The target is methylated-DNA--protein-cysteine methyltransferase from Actinomycetes.

Target sequence: MTLVRTVLDAPAPIGALTLGVTETGLAVVAFGRRPEVVERAAARLGESLADGDGGAAAAQLTEYLAGTRRVFDVPLDWSLTAGSQRRVLETLYDTVPFGATATYGQLAARSGLGRAHTAARGVGSIMGSNPLPVVVPCHRVLGSDTLGGFGGGRATKEWLLALEGVLTPALDLGPL

Starting binder sequence: GAERLLRLLRERFERLGVPDLPGLEEILRSQERLWRIQEEADAAPTPEGVRAKAEEHLAVAVEHHDNIVAYRRARAAAQ

Predicted starting complex, target first:
């Protein structure tokens, strides 16, 4: 099987996304021009690496970043995820749609990890290891009274939330 | 609750000088609905119940986003 790598232009502050797509679906997304991230993904999956277009995944991400798409319907390849990480990321994907948020603690509880602060910290670690950001929406997961962390940087997290119309008191009201 | 959060948001709009133009009340109403749906989802006992609330949230979030776009157009036209 082959992992097809492509780079997609994106508005500032993102600049670009680098994607990896298998026959099963979108398997990896990286913020920026990060071909090495997809190369490491191919090695982890035991896949051949090729450059090409990103098909429907690239098209839908372009539409989303332009503000015209709110739901992704491309197949996902979850093969870079496992165990409770996969369960948390699948729960996030299924239960926190465009324009919604959840706290780390809420997501932990929904995912069967319990309500303790150690479970919330575990979810935070999982958000940092998400191989499919944007589409599996770790930017929508916030601290109880803070924006929280984000692997793509705070500016990108704020931009994505603003694109989605999120008006939480913790955010700048830039969309207005 | 959603009522308190809406009051705080309205006060924040005033402090930031967000103009009271056509569409602003629609943003506030859809935001209140989103917060109420989120409260219901937080109270849901199962992942399946949360998923059902996520579908409802998405429908309102689309309306909310349309309200924001409409407000931005009104603001641009007033400038």
């Amino acid at each position: 099987m082959t992992l097809v790598r492509t780079v997609l232009d994106a508005p500032a502050p993102i600049g670009a996304l680098t994607l990896g797509v298998t026959e099963t679906g979108l398997a990896v997304v990286a913020f920026g021009r990060r071909p090495e991230v997809v190369e490491r993904a191919a090695a982890r999956l035991g896949e051949s690496l090729a450059d090409g277009d990103g098909g429907a995944a690239a098209a839908q991400l372009t539409e989303y970043l332009a503000g015209t798409r709110r739901v992704f319907d491309v197949p996902l390849d979850w093969s870079l995820t496992a165990g409770s990480q996969r369960r948390v990321l699948e729960t996030l994907y299924d239960t926190v749609p465009f324009g919604a948020t959840a706290t780390y603690g809420q997501l932990a509880a929904r995912s069967g990890l319990g309500r303790a602060h150690t479970a919330a910290r575990g979810v935070g670690s999982i958000m940092g290891s998400n191989p499919l950001p944007v589409v599996v929406p770790c930017h929508r997961v916030l601290g109880s009274d803070t924006l929280g962390g984000f692997g793509g940087g705070r500016a990108t997290k704020e931009w994505l939330l603003a694109l989605e119309g999120v008006l939480t008191p913790a955010l700048d009201l830039g969309p207005l | 609750g959603a009522e308190r959060l809406l009051r705080l948001l309205r006060e924040r709009f005033e402090r930031l000088g967000v103009p009271d133009l056509p569409g602003l009340e629609e943003i506030l109403r859809s935001q209140e609905r989103l917060w109420r749906i989120q409260e219901e989802a937080d109270a849901a006992p199962t992942p399946e119940g949360v998923r059902a609330k996520a579908e409802e949230h998405l429908a309102v979030a689309v309306e909310h986003h349309d309200n924001i776009v409409a407000y931005r157009r009104a603001r641009a036209a007033a400038q």

All structures and effects on binding described here come from computation, and none from experiment.

## Candidate 1: D42E/L58N/R72W

As a variant of the starting binder, D42E/L58N/R72W is predicted to bind the target far more weakly. Originally, Asp42 on binder helix 2 hydrogen-bonds to target Gln106 and forms a salt bridge with Arg110. On helix 3, Leu58 rests against target Val71 and Pro97, while Arg72 lies against target Pro175 and hydrogen-bonds to its backbone. The mutant has no reliable placement, and the three mutations cannot be judged separately here. The starting binder remains the working design, the best so far and the basis for the next candidate.

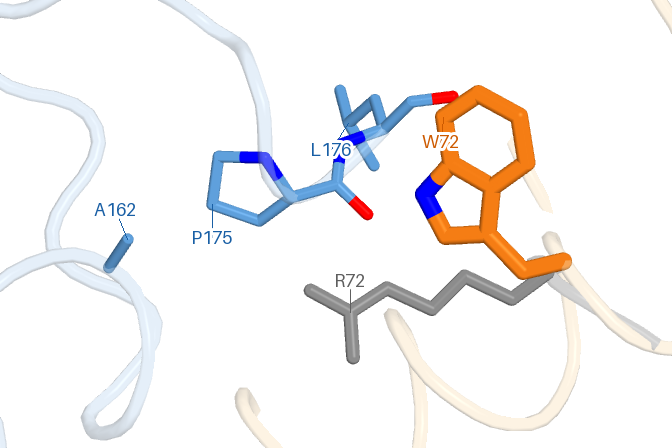
R72W overlaid on the earlier pose near target Ala162, Pro175 and Leu176, with the old side chain gray, the new one orange and target residues blue. In every panel, a dashed line is a polar contact in that particular model; the text counts only contacts that most of the models share.

## Candidate 2: L16I

L16I leaves predicted affinity about where it was. Leu16, on binder helix 1, leans on target Leu173, whereas isoleucine, which branches closer to the backbone, only grazes it. Binder Tyr71 also loses contact with target Leu176. Neither loss appears costly, but with no gain the working design keeps leucine.

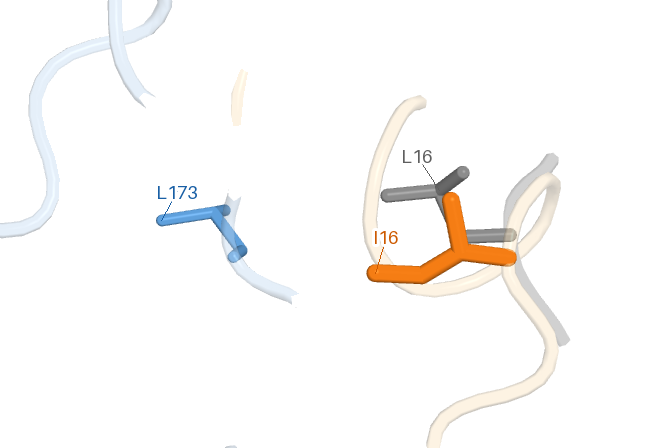
L16I beside target Leu173.

## Candidate 3: L16G

L16G has essentially no effect on computed binding. Glycine removes the side chain and leaves no lasting contact with target Leu173. Together with the isoleucine result, this suggests that binder position 16 contributes little to the interface. Leu16 stays.

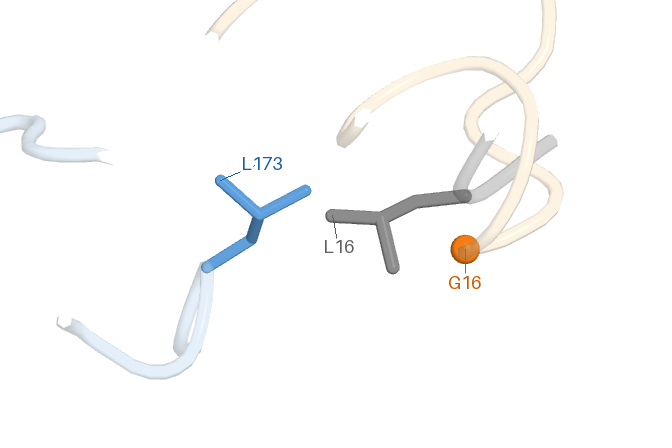
L16G with target Leu173.

## Candidate 4: D42Y

With D42Y, the binder's predicted affinity falls sharply. Tyrosine replaces the small carboxylate that meets target Gln106 and Arg110, and no dependable complex emerges. The charge is gone, but the ring's bulk may be the larger problem in this polar spot. The mutation is dropped.

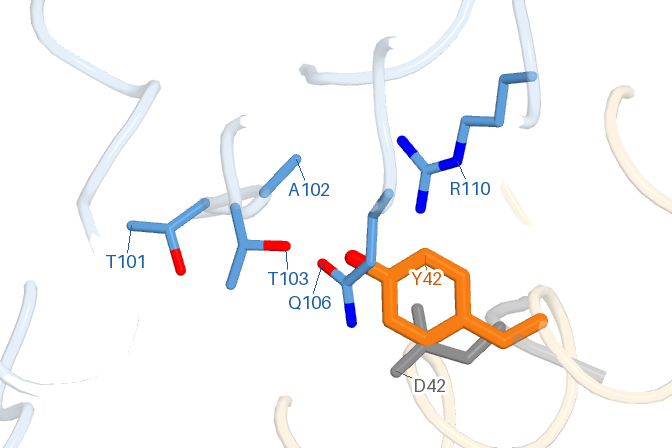
D42Y overlaid on the earlier pose near target Thr101, Gln106 and Arg110.

## Candidate 5: Q38H

Q38H is modelled as a much weaker binder than the working design. Gln38, on binder helix 2, only brushes target Thr101 and Gln106, yet the histidine variant cannot be placed with confidence. Such light contacts do not explain so large a loss. Glutamine is retained.

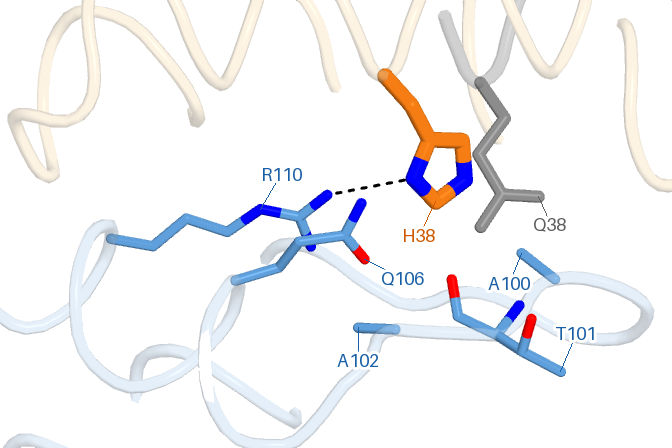
Q38H near target Thr101, Gln106 and Arg110.

## Candidate 6: L58M

L58M greatly lowers predicted affinity. Binder Leu58 fits against the nonpolar side chains of target Val71 and Pro97; with methionine, the binding arrangement becomes uncertain. Both residues are hydrophobic, so the patch probably favors leucine's compact, branched shape over a longer, flexible chain. The working design is unchanged.

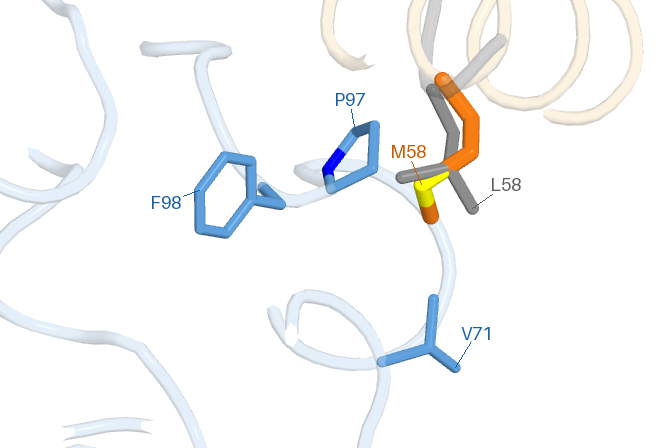
L58M beside target Val71, Pro97 and Phe98.

## Candidate 7: V62R

V62R is strongly unfavorable for computed binding. Val62, on binder helix 3, sits against target Arg70, which also engages binder His65 and Asp66. The mutant lacks a credible pose, plausibly because a long, positive side chain crowds and repels the target's arginine. Val62 stays.

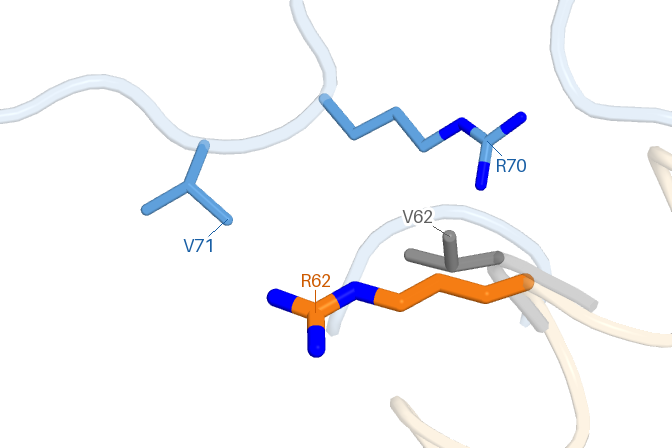
V62R next to target Arg70 and Val71.

## Candidate 8: Q38R

When Q38R is introduced, expected affinity drops steeply. Arginine can donate hydrogen bonds as glutamine does, but it is longer and charged, and the binder no longer settles into a reliable position. The space beside target Thr101 and Gln106 may be more selective than the faint original contacts imply. Q38R is set aside.

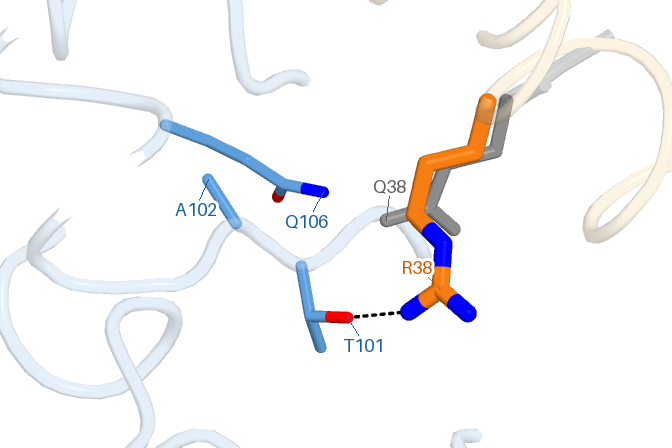
Q38R near target Thr101, Ala102 and Gln106.

## Candidate 9: V50T/R51S/A54P

Relative to the working design, V50T/R51S/A54P is a far weaker binder in the prediction. All three sites lie early in binder helix 3: Val50 touches target Thr95 and Arg110, Arg51 forms a salt bridge with Asp94, and Ala54 nestles against Thr95 and Pro97. The mutations add polarity, remove a charge and put proline into a helix. Any of these could account for the absence of a trustworthy pose, and none is kept.

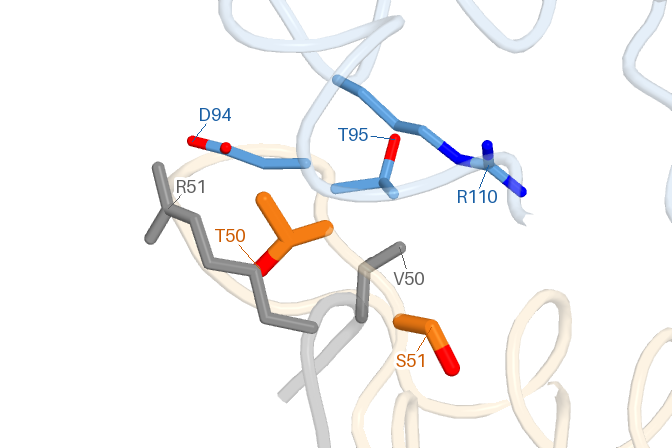
V50T and R51S overlaid on the earlier pose near target Asp94, Thr95 and Arg110.

## Candidate 10: Q38L

Q38L cuts the binder's modelled affinity severely. Leucine offers a nonpolar surface where glutamine presents an amide to target Thr101 and Gln106, and again the complex is poorly defined. Since a ring, a cation and a hydrocarbon all fare badly, glutamine's particular shape and polarity seem to matter. It remains in place.

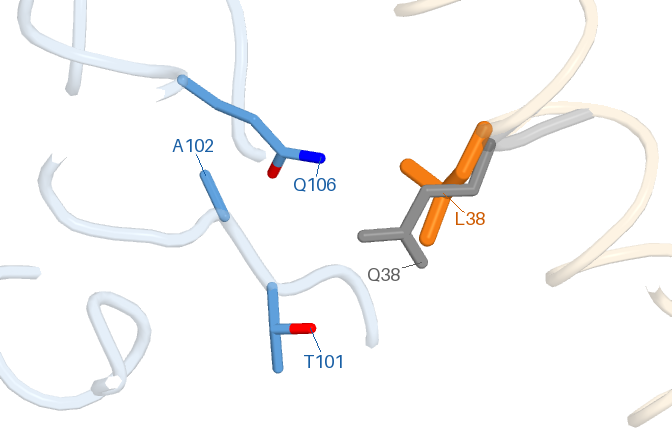
Q38L overlaid on the earlier pose near target Thr101, Ala102 and Gln106.

## Candidate 11: R12F

R12F is unfavorable for predicted binding. Arg12, on binder helix 1, hydrogen-bonds to the backbone of target Pro169 and Leu171 and lies along Leu173. Phenylalanine keeps the Leu173 contact but cannot make those bonds. Elsewhere, binder Leu9 loses target Leu167, while binder Ile68 gains target Pro175. The target's C-terminal loop appears to favor a hydrogen-bond donor here, and Arg12 is retained.

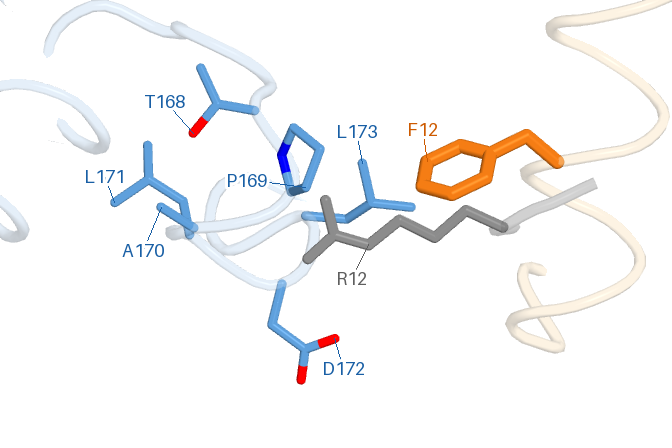
R12F along the target loop from Thr168 to Leu173.

## Candidate 12: Y71W

With Y71W, computed affinity climbs. Tyrosine and tryptophan at this position on binder helix 3 both rest on target Leu176. The broader indole ring may cover the leucine better, although the contacts reveal no new partner. The gain comes despite binder Arg12 losing its hydrogen bond to the backbone of target Pro169. This candidate becomes the working design.

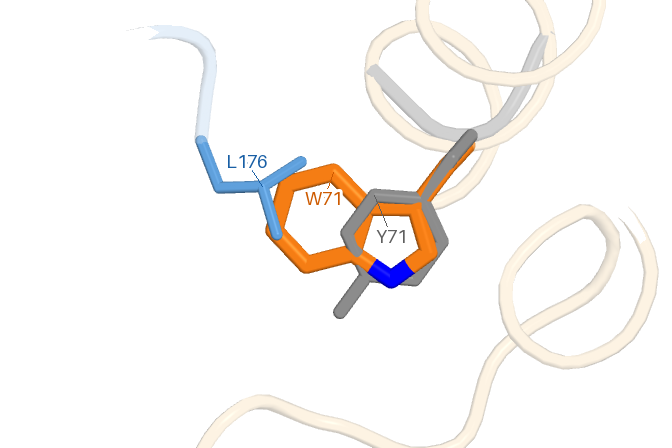
Y71W against target Leu176.

## Candidate 13: A61V

As a variant of the new working design, A61V is predicted to bind much more weakly. Ala61, in the middle of binder helix 3, sets its methyl group against target Phe98. Valine gives no convincing pose, which suggests that its extra bulk cannot fit where the helix approaches the target so closely. Alanine stays.

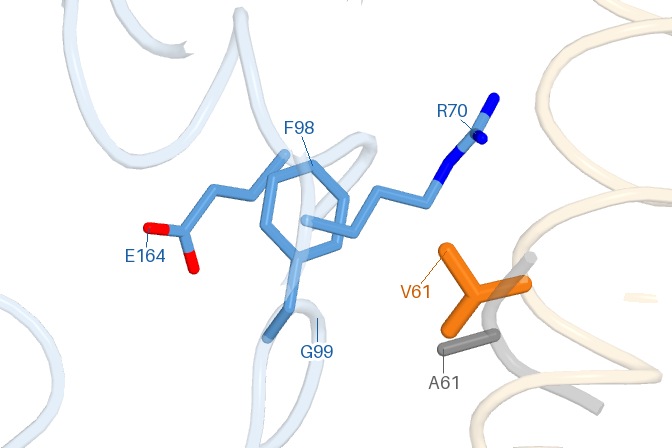
A61V near target Arg70, Phe98, Gly99 and Glu164.

## Candidate 14: R72W

R72W, now made alone, lowers predicted affinity by a wide margin. Binder Arg72 hydrogen-bonds to the backbone of target Pro175, whereas tryptophan makes no persistent contact with the target. A long, flexible donor seems better able to reach that backbone than a rigid ring. This mutation may also have contributed to the result for candidate 1, and it is discarded.

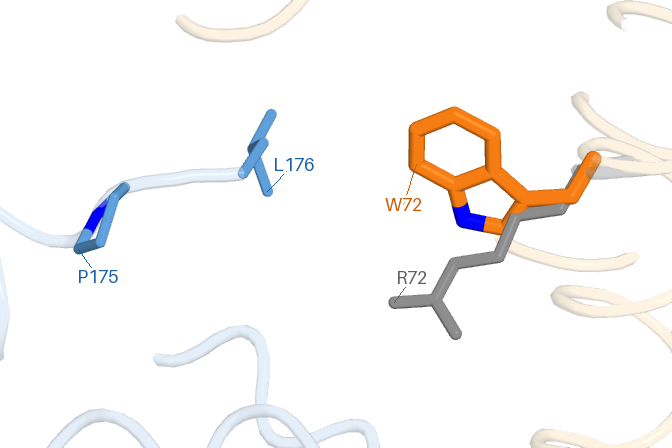
R72W near target Pro175 and Leu176.

## Candidate 15: H57F

H57F is favorable for modelled binding. In the working design, His57 on binder helix 3 touches only target Ala100. Phenylalanine spreads across Pro97, Gly99 and Ala100, a stretch of loop with no polar side chains to satisfy, which probably suits a hydrophobic ring better than an imidazole. H57F joins Y71W in the working design.

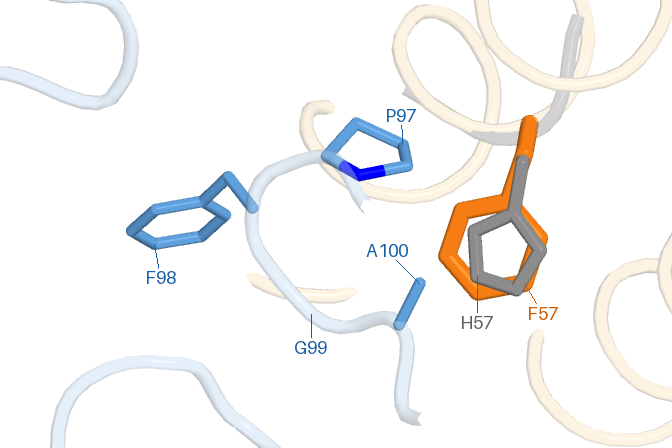
H57F against target Pro97, Phe98, Gly99 and Ala100.

## Candidate 16: R12K/D42E/N67H

With R12K/D42E/N67H, predicted affinity rises. Binder Arg12 bonds to the backbone of target Leu171 and touches Leu173; lysine instead bonds to the backbone of Thr168 and Leu173 and lies against Pro169. Binder Glu42 keeps the hydrogen bond to target Gln106 and adds packing against it, but lacks aspartate's salt bridge to Arg110. Position 67, on binder helix 3, has no consistent target contact as either residue.

The surrounding interface shifts too. Binder Phe13 trades target Leu173 for Leu167, binder Ile27 reaches target Leu176, and binder Gln38 gains a hydrogen bond to the backbone of target Thr101, while binder Ala61 loses target Phe98. No single mutation can be credited, and all three enter the working design.

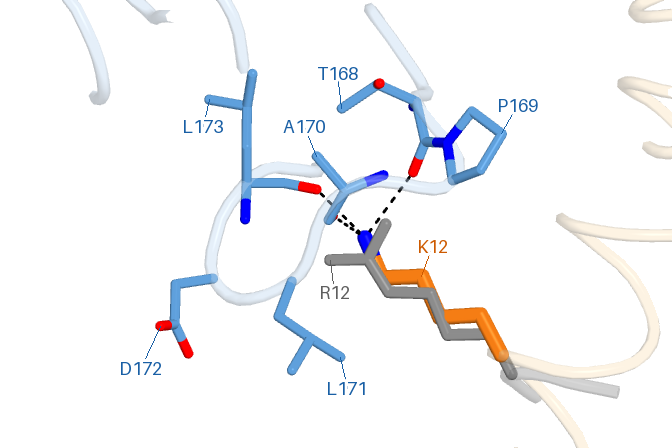
R12K along the target loop from Thr168 to Leu173.

## Candidate 17: Q38M

Compared with the working design, Q38M is expected to be a far weaker binder. Methionine is close to glutamine in length but has no amide to make the hydrogen bond to the backbone of target Thr101, and the variant finds no secure pose. That bond offers one explanation, though the earlier replacements fare badly in a design that lacks it. Gln38 is kept.

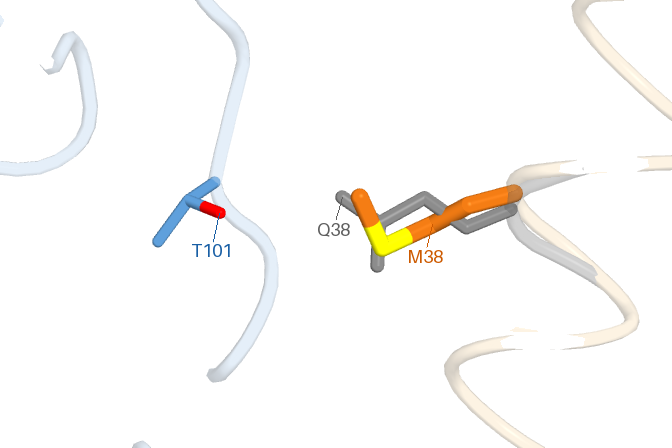
Q38M overlaid on the earlier pose beside target Thr101.

## Candidate 18: E42T

E42T keeps computed affinity roughly unchanged. Binder Glu42 hydrogen-bonds to target Gln106, while the shorter threonine scarcely reaches it. Elsewhere, binder Arg51 recovers its salt bridge with target Asp94, and binder Gln31 loses target Leu167. Position 42 thus seems not to need a negative charge, which points to bulk as tyrosine's drawback. The working design keeps glutamate.

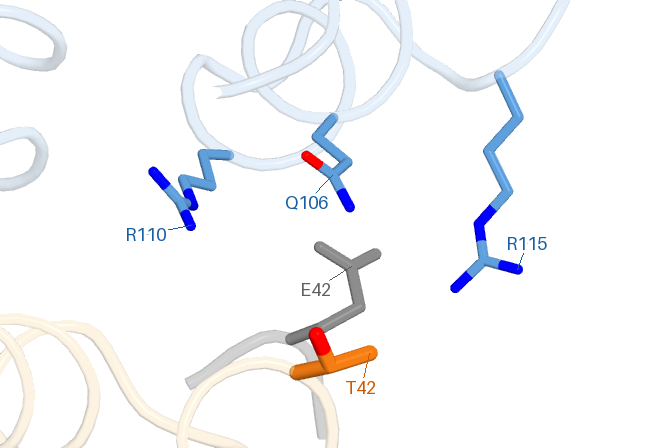
E42T near target Gln106, Arg110 and Arg115.

## The final design

The best design overall is candidate 16, which carries R12K/D42E/H57F/N67H/Y71W. It is predicted to bind far better than the starting binder, with a confidently modelled interface.

Final binder sequence: GAERLLRLLREKFERLGVPDLPGLEEILRSQERLWRIQEEAEAAPTPEGVRAKAEEFLAVAVEHHDHIVAWRRARAAAQ

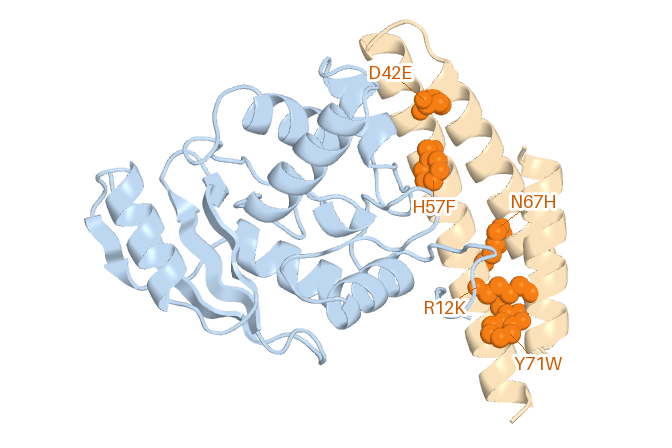
The final complex, with the target pale blue, the binder pale orange and the side chains that differ from the start as orange spheres.

## What this target wants

The predictions favor a closely fitted binder helix 3 across target Val71 and the loop from Pro97 to Ala100. Phenylalanine at binder position 57, leucine at 58 and a small alanine at 61 suit this surface. Val62, His65 and Asp66 gather around target Arg70, and His64 and His65 bond to the backbone of target Gly165 and Leu163. Binder Val50, Arg51 and Ala54 cover the region around target Asp94 and Thr95. Of these residues, His64, His65 and Asp66 are untested, and the last three are tested only together.

Along the target's C-terminal loop, the predictions favor hydrophobic cover combined with hydrogen bonds to the backbone. That means tryptophan at binder position 71 against target Leu176, arginine at 72, and a long donor such as lysine or arginine at 12. On helix 2, glutamine is preferred at 38 over every replacement tried, while 42 accepts aspartate, glutamate or threonine. Position 16 appears to matter little.

The computed results argue against aromatic rings at binder positions 12, 42 and 72, extra bulk at 61, methionine at 58, and arginine at 62 opposite target Arg70.